User: I want to learn what makes an antibody Fv a better binder for Toll-like receptor 3. Here are the target fragment and the starting design, with each chain numbered sequentially from its first residue.
Target, Toll-like receptor 3: MKIPSNLSLDTQVLLLQSNLISHTNGELEALVNLTELDFSQNNFSTVEAVGLRSMNHLTTLHLEENQITELPDFCLKNLSNLQELYINHNRINSISAQRLEVFTTC
Starting design, VH and VL: VH: EVQLEQSGAELMKPGASVKISCKATGYDFYSYYMEWIKQRPGHSLEWIGEIDTFDGETYYNEKVKGKVTFTADASSNTAYMQLSSLTSEDSAVYYCARYYEYEEYWGQGTTLTVSS VL: DIELTQSPATLSVTPGDSVSLSCRASQSINYYVHWYQQKSHESPRLLIKYAKLLASGIPSRFSGSGSGTDFTLSINSVETEDFGVYFCQQKYDDQYTFGGGTKLDIK
How does this design sit on the target?

Expert: Every structure and every change in binding discussed here is a model's computation, not a laboratory observation. In the modelled pose, both chains meet the target's loops. On VH, Tyr33 packs against target Lys2, His23 and Asn25, while Tyr99 packs on Asn25, Gly26 and Glu29 and hydrogen-bonds to Glu29. Two VH acids pair with target bases: Glu50 with Lys2, and Glu101 with Arg53. Tyr102 of VH covers Glu29, Arg53 and Ser54. On VL, Tyr31, Tyr32 and Tyr50 use their side chains to hydrogen-bond to the target's backbone, and Lys49 forms a salt bridge with Glu29. This is the first baseline.

User: Start with the mutant that combines VH D52N and VL Y32F. What do the old residues do, and what happens?

Expert: VH Asp52 hydrogen-bonds to target His23 and packs on it. VL Tyr32 packs on Ser5 and Asn6, and its side chain hydrogen-bonds to the backbone of Ser5, Asn6 and Leu7. Predicted binding is much weaker, so the baseline stays. The model finds no settled placement for either new residue. Asn removes a charge and Phe removes a hydroxyl, but with no reliable contacts to read, the loss can't be assigned to either mutation.

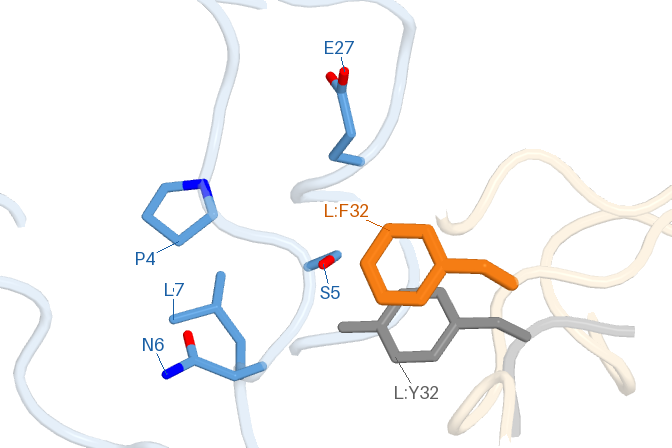
VL Y32F near target Pro4, Ser5, Asn6, Leu7 and Glu27, with the old side chain gray, the new one orange and the target residues blue. Each close-up shows one of several predicted models, with close polar atoms joined by dashes; the text counts only contacts that most of the models share.

User: What about two neighbors on VL, Y31W with Y32L?

Expert: Tyr31 hydrogen-bonds to the backbone of target Leu7 and packs on Leu7, Leu9 and Ala30; Tyr32 is as before. This mutant is predicted to be harmful, and the baseline is kept. Trp31 spreads over Leu7, Ser8, Leu9, Ala30 and Leu31, yet the hydrogen bond to Leu7 is gone. Leu32 keeps only its packing on Ser5. Elsewhere, VH Tyr30 gains packing on Glu48 and VH Tyr99 loses its packing on Glu29. A plausible reading is that extra nonpolar contact doesn't repay the lost polar ones.

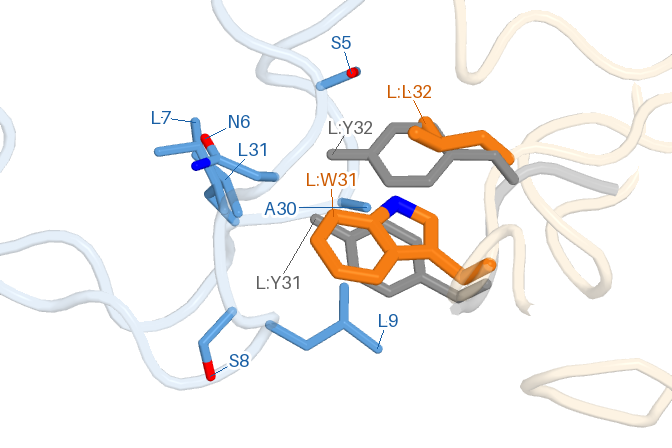
VL Y31W and Y32L beside target Ser5, Asn6, Leu7, Ser8, Leu9, Ala30 and Leu31.

User: Now two VH tyrosines: Y33N and Y99F. Tyr99 keeps its ring there, so does the design tolerate it?

Expert: Tyr33 lies on target Lys2, His23 and Asn25; Tyr99 packs on Asn25, Gly26 and Glu29 and hydrogen-bonds to Glu29. Predicted binding drops by a large margin, and the baseline doesn't change. Neither new side chain settles into a dependable position. Phe can't replace the hydroxyl's hydrogen bond to Glu29, which may matter, but Y33N changes at the same time and could share the blame.

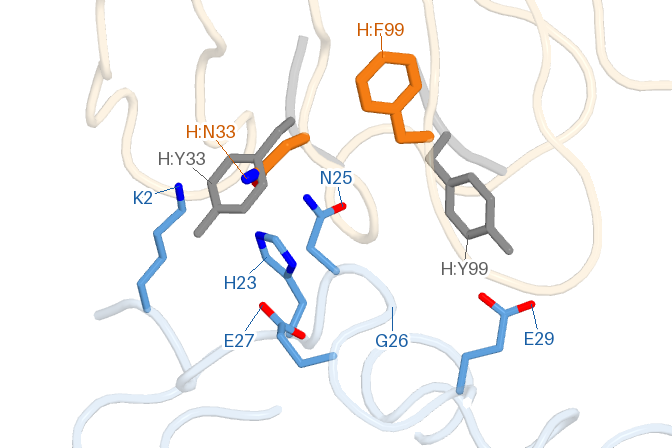
VH Y33N and Y99F with target Lys2, His23, Asn25, Gly26, Glu27 and Glu29.

User: Suppose VH Y102T is paired with VL L53K.

Expert: Tyr102 packs on target Glu29, Arg53 and Ser54 and hydrogen-bonds to Ser54, both side chain and backbone. VL Leu53 packs on Glu29 and Ala30. The mutant is predicted to be harmless: binding is about level, and the baseline is retained. Thr102 only grazes Glu29 and Ser54, while Lys53 hydrogen-bonds to the backbone of Glu29 and VH Tyr30 now packs on Glu48. Those gains may offset the contact lost at 102.

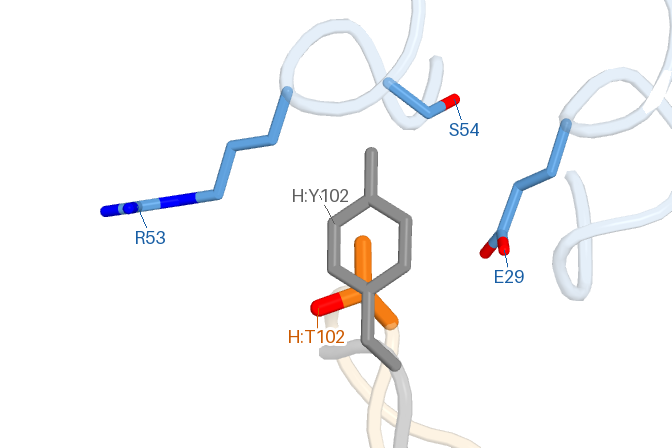
VH Y102T near target Glu29, Arg53 and Ser54.

User: And VH Y32W with VL Y31I?

Expert: VH Tyr32 sits at the edge, lightly touching target His23, Thr24 and Asn25. VL Tyr31 has the Leu7 backbone hydrogen bond and the packing on Leu7, Leu9 and Ala30. Much weaker binding is predicted, so neither mutation is carried forward. The model gives no trustworthy contacts for the new residues. Ile has neither an aromatic ring nor a hydroxyl, so it can't reproduce Tyr31's hydrogen bond; that may contribute, though Y32W can't be excluded.

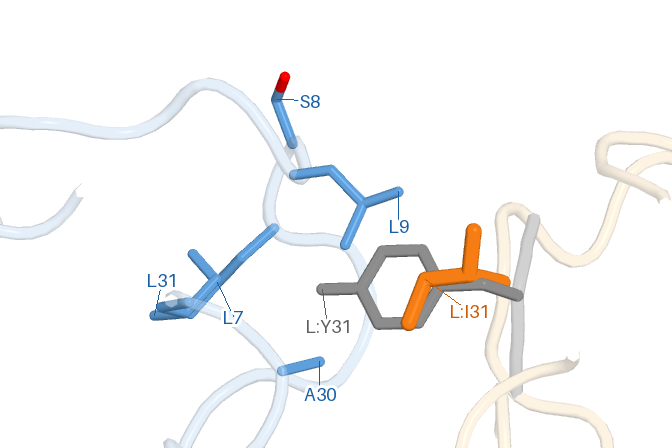
VL Y31I beside target Leu7, Ser8, Leu9, Ala30 and Leu31.

User: Next, aliphatic side chains for two tyrosines: VH Y99V and VL Y50L.

Expert: Tyr99 makes the Asn25, Gly26 and Glu29 contacts already described. VL Tyr50 packs on target Gly26, Glu27 and Ala30, and its side chain hydrogen-bonds to the backbone of Gly26. The pair is predicted to be very harmful, leaving the baseline in place. Again no stable arrangement emerges. Both replacements lose a ring and a hydroxyl, a likely handicap on this partly polar surface, but the mutant doesn't show which position costs more.

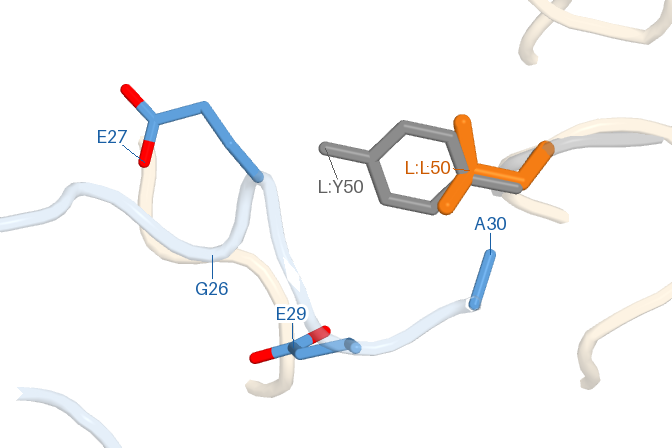
VL Y50L laid onto the earlier design's pose, with target Gly26, Glu27, Glu29 and Ala30.

User: Target Glu29 is acidic. Could VH Y99K exploit that, alongside VL N30S?

Expert: It is a reasonable question, since Lys could pair with Glu29. Tyr99 currently offers that residue a hydrogen bond plus packing, and VL Asn30 merely brushes Asn6. Yet predicted binding is far weaker, and the baseline stands. The model reaches no firm position for Lys99 or Ser30, so it can't confirm a new salt bridge. Losing the aromatic surface is one possible cause.

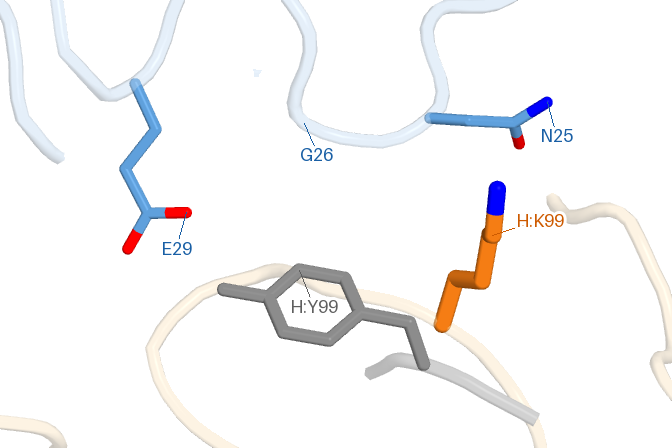
VH Y99K near target Asn25, Gly26 and Glu29.

User: Try leucine on both chains: VH Y33L and VL Y32L.

Expert: VH Tyr33 covers target Lys2, His23 and Asn25, and VL Tyr32 holds Ser5, Asn6 and Leu7. Predicted binding is roughly unchanged, and the baseline remains. Leu33 packs only on Asn25, and Leu32 only on Asn6. The VH Glu50 salt bridge and VH Tyr59 packing, both to Lys2, disappear, as does Tyr99's packing on Asn25. In return, VH Tyr30 packs on Glu48 and VL Tyr50 on Glu29. The listed contacts don't explain why so many losses cost so little.

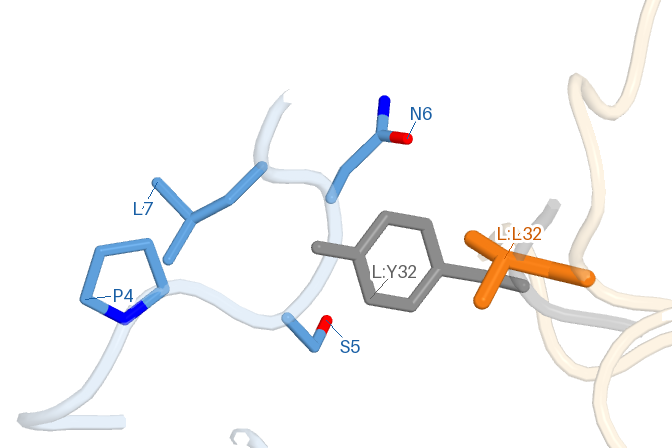
VL Y32L with target Pro4, Ser5, Asn6 and Leu7.

User: What if VH carries Y33T and Y102E together?

Expert: Tyr33 packs on target Lys2, His23 and Asn25; Tyr102 packs on Glu29, Arg53 and Ser54 with hydrogen bonds to Ser54. Predicted binding is stronger, and this mutant becomes the baseline. Thr33 hydrogen-bonds to Asn25. Glu102 still packs on Glu29, Arg53 and Ser54, while VH Phe54 loses its packing on His23. An acid near the basic Arg53 is plausibly favorable, although Glu29 is close by as well. The two mutations arrive together, so their shares are unknown.

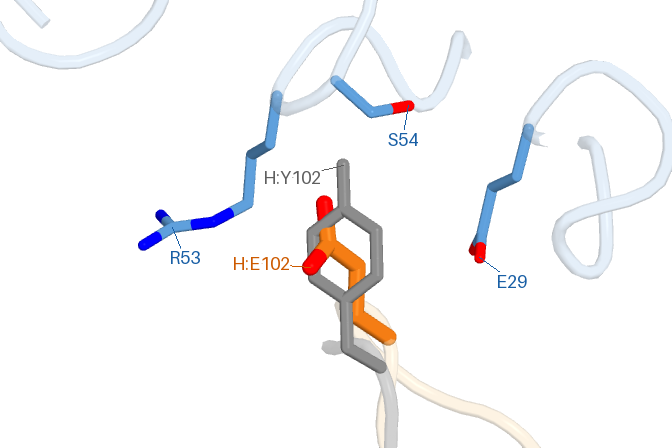
VH Y102E beside target Glu29, Arg53 and Ser54.

User: Building on that, how do VH D28R and S31N do?

Expert: In this baseline, Asp28 has no lasting contact with the target, and Ser31 just touches His23. The pair is predicted to be helpful, and both mutations join the baseline. Asn31 now packs on target Ser22 and His23, perhaps because it is larger than Ser. Arg28 still makes no steady contact, so any contribution from it isn't visible here.

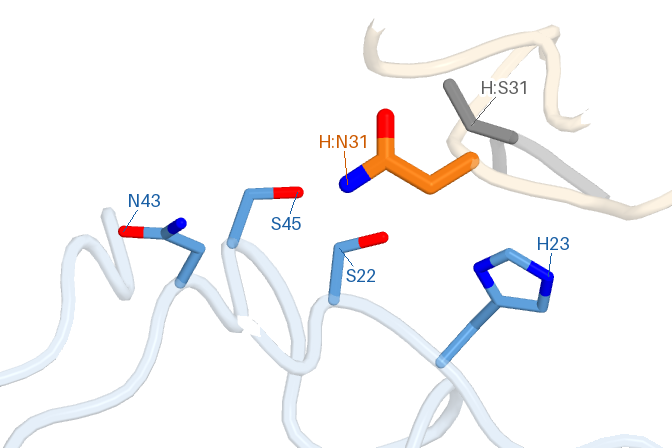
VH S31N near target Ser22, His23, Asn43 and Ser45.

User: On VL, consider K49R with Y92W.

Expert: Lys49 forms a salt bridge with target Glu29; Tyr92 hydrogen-bonds to Ser5 through its own backbone. The mutant is predicted to be harmless but brings no clear gain, so the baseline is unchanged. Arg49 preserves the salt bridge, as its positive charge would suggest, and Trp92 preserves the backbone hydrogen bond. Smaller shifts occur elsewhere, including the loss of VL Tyr32's hydrogen bond to the Leu7 backbone.

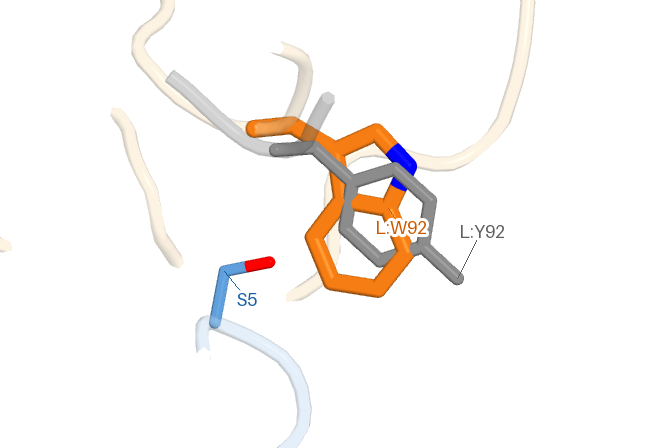
VL Y92W beside target Ser5.

User: VH D52N returns, this time with VL Y50F. Does the new context matter?

Expert: Asp52 now only skims target Ser22 and His23. Tyr50 packs on Gly26, Glu27 and Ala30 and hydrogen-bonds to the backbone of Gly26 and Glu27. There is no meaningful change in predicted binding, and the baseline is kept. Asn52 skims the same residues. Phe50 keeps all the packing but loses the hydrogen bonds, so the ring may be doing much of the work at 50. D52N, at least here, isn't disruptive.

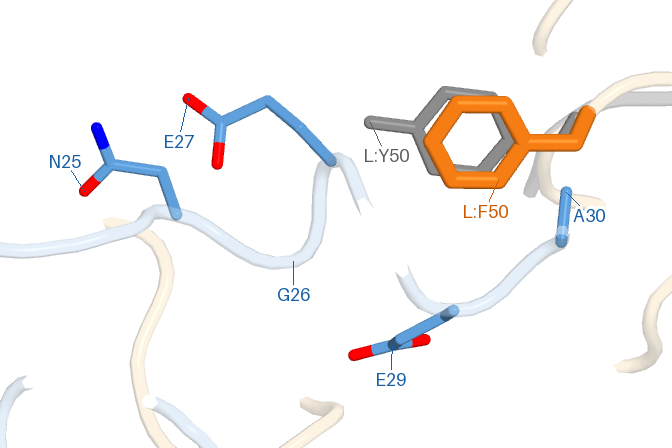
VL Y50F near target Asn25, Gly26, Glu27, Glu29 and Ala30.

User: Move to two neighbors in CDR-H1: VH F29Y and Y30N.

Expert: Neither Phe29 nor Tyr30 has a steady target contact in the baseline. Predicted binding is stronger, and both mutations are carried forward. Tyr29 packs on target Glu48 and Ala49, while Asn30 remains without a firm contact. Arg28, already present, now forms a salt bridge with Glu48, and Asn31 gives up its packing on His23. The new contacts around Glu48 are a likely source of the gain, though the pair isn't separated.

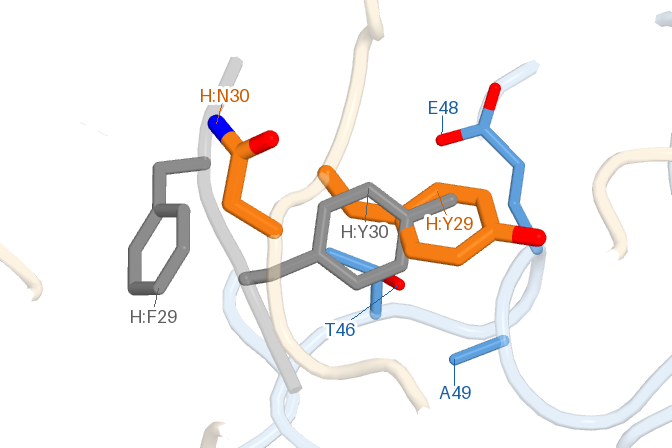
VH F29Y and Y30N near target Thr46, Glu48 and Ala49, with the old binder laid onto the new pose.

User: With this baseline, what about VH Y99K and VL L53E?

Expert: Tyr99 packs on target Asn25 and Gly26 and hydrogen-bonds to Glu29; VL Leu53 packs on Glu29 and Ala30. The mutant is predicted to be strongly harmful, so the baseline holds. Lys99 does make a salt bridge with Glu29 this time, but Glu53 has no steady contact, and VL Tyr50 loses its packing and hydrogen bond at Glu27. One salt bridge apparently doesn't compensate for the lost packing, and an acid at 53 is poorly matched to nearby Glu29.

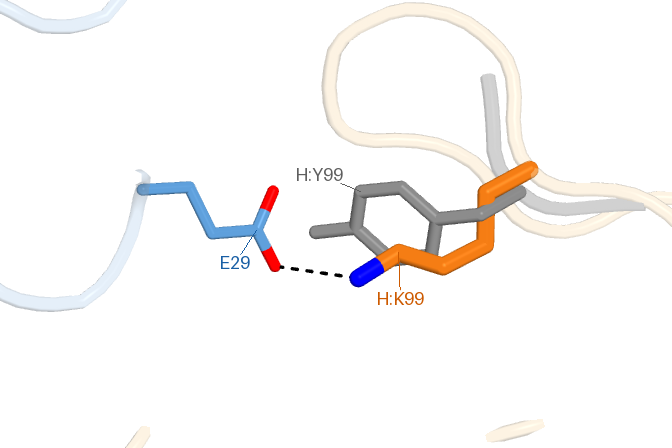
VH Y99K near target Glu29, with the old binder laid onto the new pose.

User: And Y99K with a different VH partner, D55Q?

Expert: Asp55 lightly touches target Met1, and Tyr99 has the same role as before. Predicted binding is weaker, and the baseline survives. Gln55 gains a hydrogen bond to the backbone of Leu20, but Lys99 only packs on Asn25, without the contacts to Gly26 and Glu29. That loss is a reasonable suspect, since Lys lacks Tyr's aromatic surface.

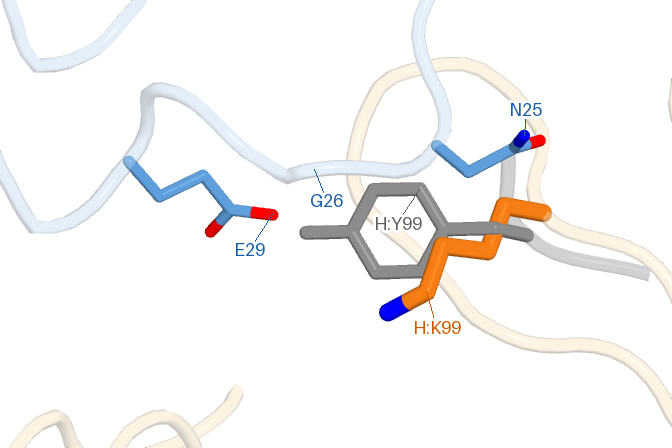
VH Y99K beside target Asn25, Gly26 and Glu29.

User: How about VH D55L and VL K91T?

Expert: Asp55 grazes target Met1, and VL Lys91 grazes Ser5. Predicted binding stays essentially level, and the baseline isn't replaced. Leu55 brushes Met1 and Leu20, and Thr91 still brushes Ser5. Such slight contacts before and after fit a small effect.

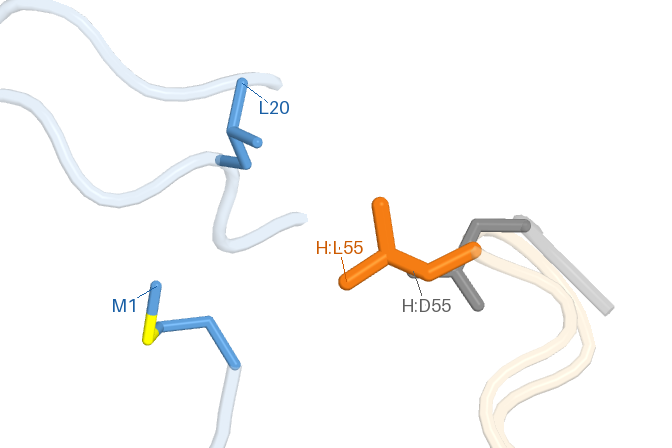
VH D55L near target Met1 and Leu20.

User: Which design is best overall, and what does it contain?

Expert: It is the baseline reached with F29Y and Y30N. Its VH carries D28R, F29Y, Y30N, S31N, Y33T and Y102E; VL is unchanged. Predicted binding is far stronger than for the starting design.
Best design, VH and VL: VH: EVQLEQSGAELMKPGASVKISCKATGYRYNNYTMEWIKQRPGHSLEWIGEIDTFDGETYYNEKVKGKVTFTADASSNTAYMQLSSLTSEDSAVYYCARYYEEEEYWGQGTTLTVSS VL: DIELTQSPATLSVTPGDSVSLSCRASQSINYYVHWYQQKSHESPRLLIKYAKLLASGIPSRFSGSGSGTDFTLSINSVETEDFGVYFCQQKYDDQYTFGGGTKLDIK

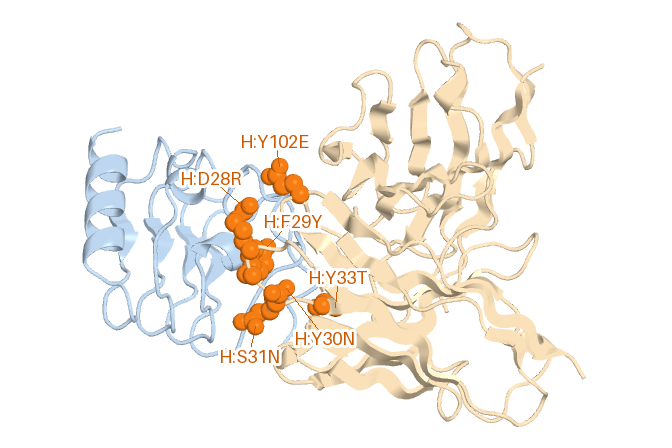
The whole final complex, with the target pale blue, the binder pale orange and the side chains changed from the start shown as orange spheres.

User: So what does this target want from a binder?

Expert: The predictions favor keeping Tyr at VH 99, where it packs on target Asn25 and Gly26 and hydrogen-bonds to Glu29. Every mutant with Phe, Val or Lys there is predicted weaker, though each also carries another mutation. VL Tyr31 looks similar: the pairs containing Trp or Ile both lose. At VL 50, an aromatic ring seems useful, since Phe is tolerated in one pair while Leu appears in a much weaker one. VL Tyr32 is less clear, because Leu fares differently with different partners.

Charge matching is the second theme. The best design's model places VH Glu50 against Lys2, VH Glu101 against Arg53, VL Lys49 against Glu29 and VH Arg28 against Glu48. Of these, only Lys49 is tested by replacement once its contact exists, and Arg does no harm. VH Glu102 beside Arg53 and a small, polar Thr33 are favored as a pair, as are Tyr29 and Asn30 near Glu48. Asn31 also belongs to a favored pair.

The predictions advise against trading Tyr99 for a lone positive charge, and they give reason for caution about an acid at VL 53, near Glu29. Edge positions such as VH 55 look more forgiving: Leu is harmless there, and the weaker Gln mutant also carries Y99K.